# Mutating a minibinder against a CheX-like protein

The target is a chemotaxis phosphatase CheX-like domain-containing protein from an Acidobacteriota bacterium.

Target sequence: MRFTHEDLFEILETIWSTQLGFELDDNEQSDAVTKEAEESLMTGTVQISGGFAGAVHLICGRSVVRAAAARMFSVPEVELTDEDLRDALGELTNMVGGNVKTLLPGSEFISLPTVIEGSNYGIARLDSDIVAETQGFYEGRPLRAVLLADHR

Starting binder: DLGRFRLNIEIPKEYVTLETVKEYFKDNIKIYGAGNKLIPVDLDKMIVIEMEKSVVAKVEVDLNKV

Structure prediction before any mutation:
Amino acid sequence: MRFTHEDLFEILETIWSTQLGFELDDNEQSDAVTKEAEESLMTGTVQISGGFAGAVHLICGRSVVRAAAARMFSVPEVELTDEDLRDALGELTNMVGGNVKTLLPGSEFISLPTVIEGSNYGIARLDSDIVAETQGFYEGRPLRAVLLADHR
Amino acid sequence: DLGRFRLNIEIPKEYVTLETVKEYFKDNIKIYGAGNKLIPVDLDKMIVIEMEKSVVAKVEVDLNKV
């Protein structure tokens, strides 16, 4: 079975449009905000198991998560707590994972999300290969999704 | 099976030393499971690598063992 980078982007775009009312851009629209290494990051991860075993990672700048959470919960950004941001990213990651799971025949289970937050970190799933990877832009800020398959 | 992943940071030497980077990691990287429950990281198993201008710290997290 072939799952493409474009399949993953369409999943992200669909979730952003239906849940947040925004269209994700597939091209960078602002060069001035590309220095993401200096920003707080949040990563959501869910595991998929069954006939397919692996994970989805959704990596977003904290400001992207805050904007998304405001839309999801219909509240101003200033009223959001750190827990609200983690809840929003977890739910978005769960939605990405669920949509990926429907395209992976034999996948039976998706885990609850784990959320990592911090600065200047990277994350890699052990004993796995990247199946698909995509980047989108929300108000000129990047977000990234990765689908990983565990080694046999 | 909830899987395993590796977290890493790379921090300029003006902000950390080999002796302080573990505390920096603990203070700057948080992992939350279901219910917003903080998942502890085993800092004793952290691998620290000194680079020319930075310090790299790596740690594995096994979600099945938290």

None of these binders has been made or assayed, so every structure and binding effect is a prediction.

## Mutant 1: N36->Y, L63->S

Binder N36, on strand 3, touches target E83 and hydrogen-bonds to R86 and D87, while loop residue L63 rests against target T114. The mutant underperforms the starting design in silico and is dropped. Neither replacement finds a steady contact, and the binder shifts, separating its R4 from target L126 and D127. Either mutation could be responsible.

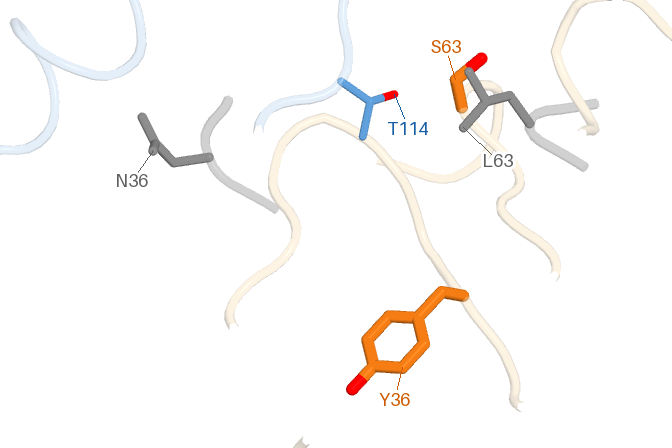
N36->Y and L63->S with target T114, showing old side chains in gray, new ones in orange and target residues in blue. Dashes in these pictures mark polar contacts in a single prediction; only those that persist from model to model count as bonds in the text.

## Mutant 2: L2->A, N8->Q

Loop residue L2 grazes target Q47, S111 and R125; N8, on strand 1, pairs backbones with target G122. Predicted affinity rises, making this the current lead. A2 sits against target G54, A55 and L148, its backbone bonding to D150, while Q8 keeps the G122 pairing. The smaller alanine may let the N-terminus settle, though its effect is not isolated.

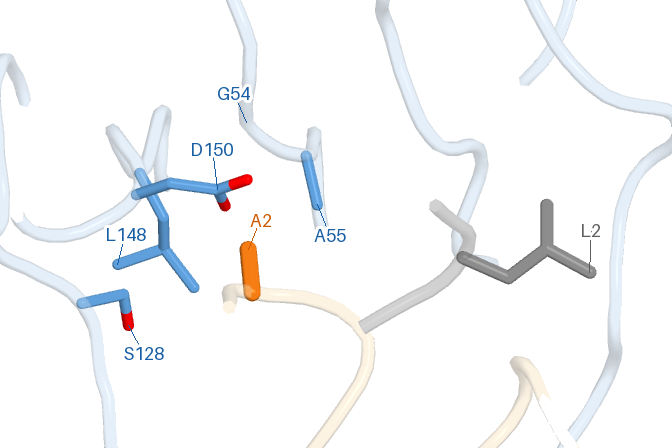
L2->A with target G54, A55, L148 and D150.

## Mutant 3: I9->Y, N28->E

Strand 1 residue I9 brushes target S119 and N120, and helix residue N28 shares a backbone hydrogen bond with S119. The modelled interaction is essentially unchanged, so the current lead stays. Y9 lies against both target residues and E28 bonds to S119, but binder Q8 fits less closely against target G122. Gains and losses may cancel.

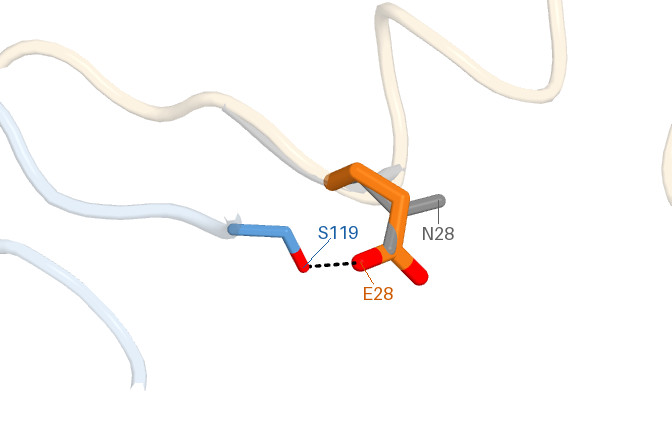
N28->E with target S119.

## Mutant 4: G33->A, E60->R

G33, on strand 2, skims target P113; E60, on strand 5, leans on target L126. Predicted affinity falls sharply, and both mutations are discarded. A33 adds no contact, R60 loses L126, and the binder's N-terminal contacts rearrange. The charge reversal or the loss of glycine's backbone freedom could be to blame.

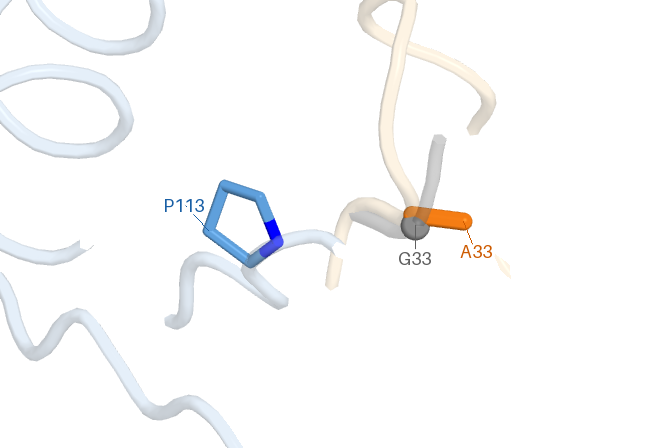
G33->A with target P113.

## Mutant 5: L7->A, I31->V

L7, on strand 1, and I31, on strand 2, both meet target I116, and L7 also reaches I123. Shortening them is expected to hurt, so the current lead holds. V31 retains I116, but A7 only grazes target G122 and I123, suggesting that lost hydrophobic coverage is the cost.

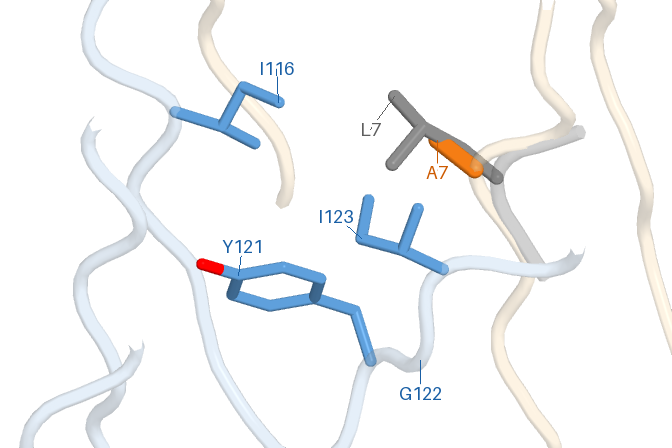
L7->A with target I116, Y121, G122 and I123.

## Mutant 6: Q8->E, L63->K

Binder Q8 pairs with target G122, and binder L63 contacts target T114. This mutant outperforms the current lead in silico and replaces it.

The binder shifts: E8 now pairs with target A124 and hydrogen-bonds to the backbone of L126 and D127, despite D127's like charge. K63 bonds to target S111 and the L112 backbone, and binder F5 settles against target T45, Q47 and T114. A carboxylate suits backbone NH groups, as lysine suits hydroxyl and carbonyl oxygens, so either mutation may favor this new strand alignment.

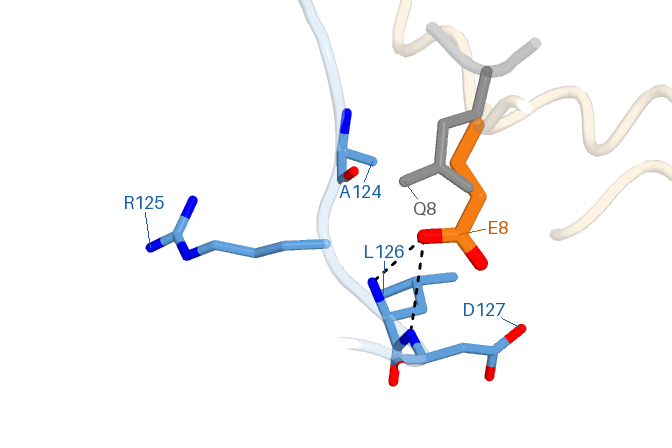
Q8->E with target A124, R125, L126 and D127.

## Mutant 7: A2->G, F5->M

Binder A2 now has no lasting contact, while F5, on strand 1, covers target T45, Q47 and T114. The modelled interaction gets weaker, and the pair is not kept. G2 remains unengaged; M5 holds Q47 and T114 but misses T45. A flexible methionine probably covers this surface less well than a flat ring.

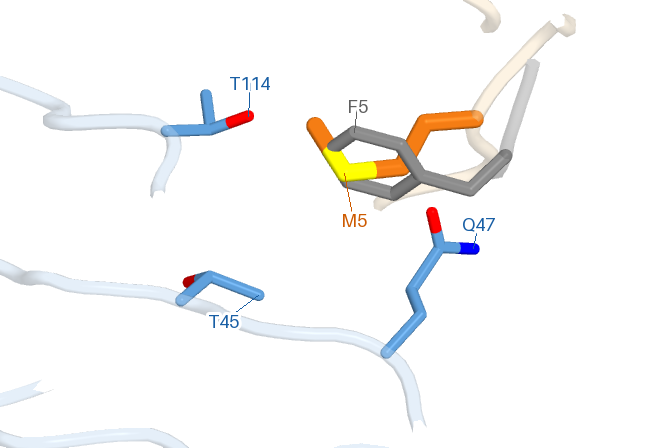
F5->M with target T45, Q47 and T114.

## Mutant 8: A2->F, F5->Y

The unengaged A2 gains a ring, and F5, lying against target T45, Q47 and T114, gains a hydroxyl. The result is a much poorer predicted binder and is set aside. F2 makes only glancing contact, while Y5 hydrogen-bonds to target T45, H57 and R125 in a shifted pose that breaks binder E8's pairing with target A124. The new bonds apparently cannot compensate.

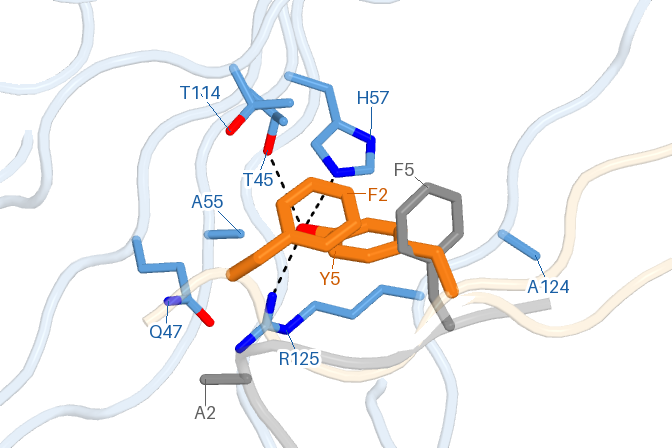
F5->Y and A2->F with target T45, Q47, H57, T114 and R125.

## Mutant 9: K30->Q, I31->Q

On strand 2, K30 pairs backbones with target E117, and I31 lightly contacts target T114, V115 and I116. Predicted affinity falls, leaving the current lead in place. Q30 preserves the pairing and Q31 meets I116, but binder F5 loses target T114. A polar amide may suit I116 poorly, or the positive charge near E117 may be missed.

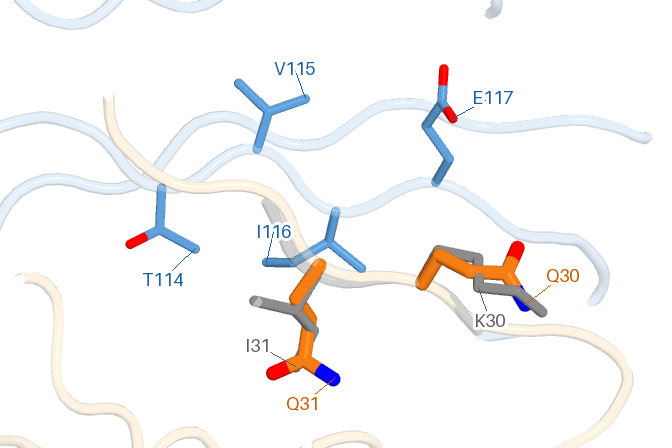
K30->Q and I31->Q with target T114, V115, I116 and E117.

## Mutant 10: E10->P, K63->H

Strand 1 residue E10 pairs with target G122, while K63 bonds to target S111 and L112. The mutant underperforms badly in silico and is dropped. P10 touches target G122 and I123 without pairing, plausibly because proline has no backbone NH. H63 trades lysine's bonds for one to target T114 and a contact with L112, which may also matter.

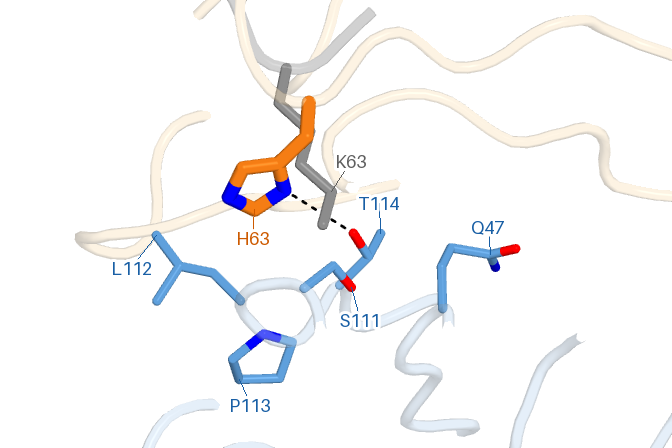
K63->H with target S111, L112, P113 and T114.

## Mutant 11: I11->L, Y15->V

I11, on strand 1, brushes target N120 and Y121; loop residue Y15 lies against N120 and hydrogen-bonds to it. The modelled interaction gets far weaker, so neither mutation is kept. L11 reaches N120, but V15 disengages, and a shift in pose strips binder F5 of its former contacts. Losing tyrosine's reach and hydroxyl is a plausible cause.

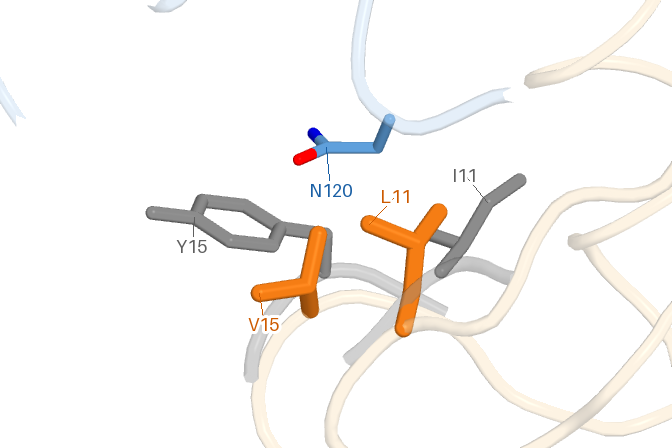
I11->L and Y15->V with target N120.

## Mutant 12: E10->A, K58->R

Binder E10 pairs with target G122; K58, on strand 5, rests on target L126 and forms a salt bridge with D127. These mutations are expected to hurt, and the current lead stands. A10 keeps the pairing, but R58 scarcely reaches either partner, and binder Y15 loses target N120. Positive charge alone may be insufficient at position 58.

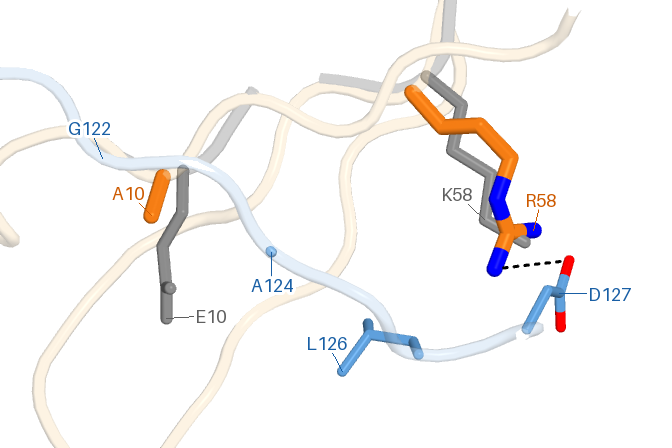
E10->A and K58->R with target G122, A124, L126 and D127.

## Mutant 13: I31->Y, K63->I

Binder I31 skims target T114 through I116, and K63 hydrogen-bonds to target S111 and L112. Predicted affinity falls steeply, and the mutant is discarded. In a shifted pose, Y31 presses against target T114 and I116, I63 meets target Q47, and binder F5 leaves its patch. Tyrosine's bulk may displace the binder, and isoleucine cannot replace lysine's side-chain bonds.

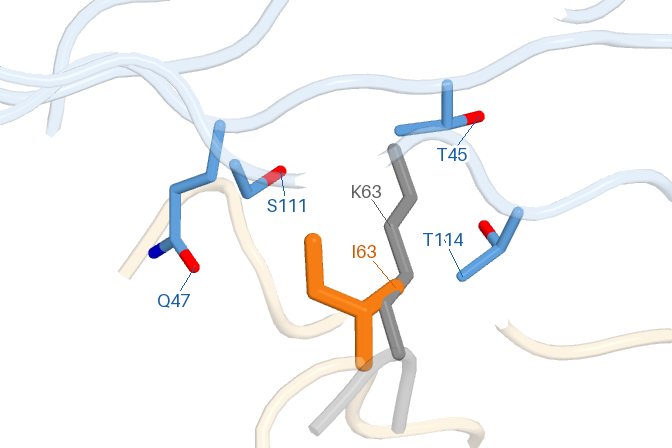
K63->I with target T45, Q47, S111 and T114.

## Mutant 14: E8->P, A34->K

Binder E8 bonds to the backbone of target A124, L126 and D127, while A34, on strand 2, grazes target L112 and P113. This is a far poorer predicted binder, so the current lead remains. It cannot be placed reliably on the target, leaving no contacts to explain the result. Proline would presumably disrupt strand pairing, though K34 may contribute.

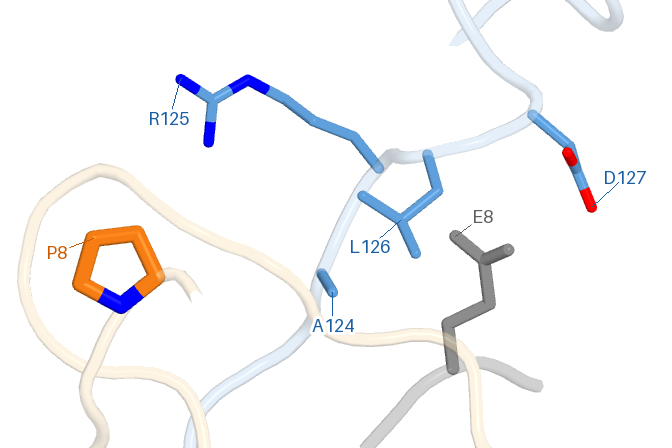
E8->P laid onto the earlier pose, with target A124, R125, L126 and D127.

## Mutant 15: Y24->L, N36->D

Helix residue Y24 hydrogen-bonds to target N120 and the S119 backbone; N36 engages target E83, R86 and D87. The pair is expected to hurt greatly and is not carried forward. L24 loses contact. D36 forms a salt bridge with R86 but brings negative charge close to E83. That repulsion and the missing tyrosine bonds probably outweigh the bridge.

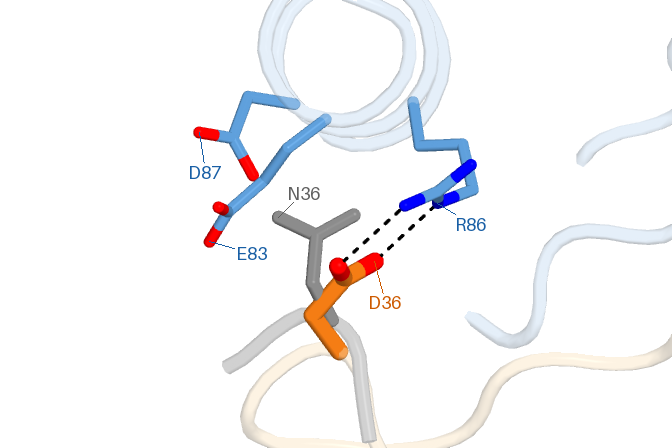
N36->D with target E83, R86 and D87.

## Mutant 16: N36->G, K58->S

Binder N36 holds target E83, R86 and D87, and K58 holds target L126 and D127. The modelled interaction gets much weaker, and the current lead is unchanged. Neither G36 nor S58 keeps a steady contact, the pose moves, and binder F5 loses its patch. Both replacements seem too short to reach their partners.

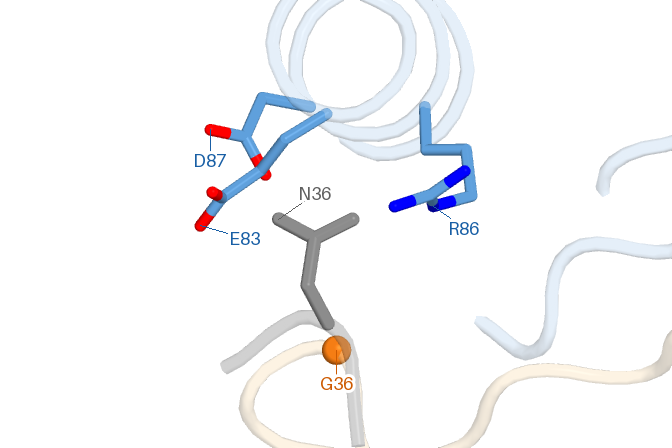
N36->G with target E83, R86 and D87.

## Mutant 17: E10->Q, I29->V

Binder E10 pairs with target G122, and I29, on strand 2, sits against target Y121. In silico, the mutant underperforms the current lead and is dropped. Q10 keeps the pairing and also touches target A124, but V29 only brushes Y121, and binder K63 loses its hydrogen bonds. Looser hydrophobic contact at Y121 may be part of the cost.

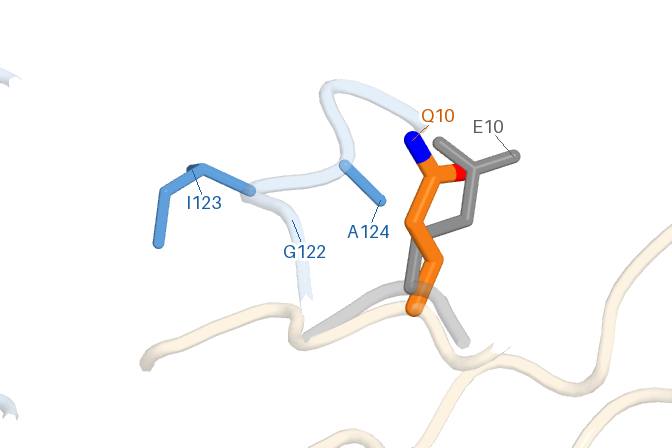
E10->Q with target G122, I123 and A124.

## The final design: L2->A, N8->E, L63->K

Mutant 6 is the best predicted binder overall, outperforming the start in silico with a confidently modelled interface. It inherits A2 from mutant 2, although that residue has no steady contact in the final pose.

Final sequence: DAGRFRLEIEIPKEYVTLETVKEYFKDNIKIYGAGNKLIPVDLDKMIVIEMEKSVVAKVEVDKNKV

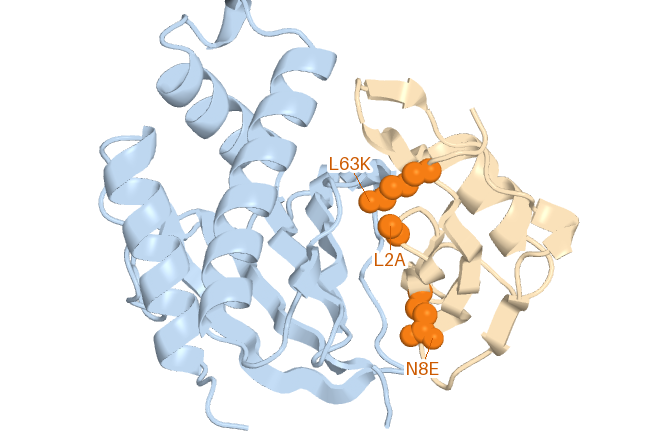
The final complex, with the target in pale blue, the binder in pale orange and the side chains changed from the start as orange spheres.

## What this target wants

The predictions favor backbone pairing by two binder strands: E8 and E10 with target A124 and G122, and K30 and Y32 with target E117 and V115. Around these, they favor phenylalanine at binder position 5 over target T45, Q47 and T114, and full-sized aliphatic residues at positions 7 and 29 against target I116 and Y121.

The preferred polar contacts are specific. Binder position 8 takes glutamate for the backbone of target L126 and D127, and position 36 takes neutral asparagine among target E83, R86 and D87. Lysines at binder positions 58 and 63 reach target D127 and S111, and tyrosines at 15 and 24 reach target N120.

The predictions disfavor proline in strand 1, shortened contact residues, tyrosine at binder positions 5 or 31, and negative charge beside target E83. Because every mutant carries two mutations, each of these single-position preferences remains an inference.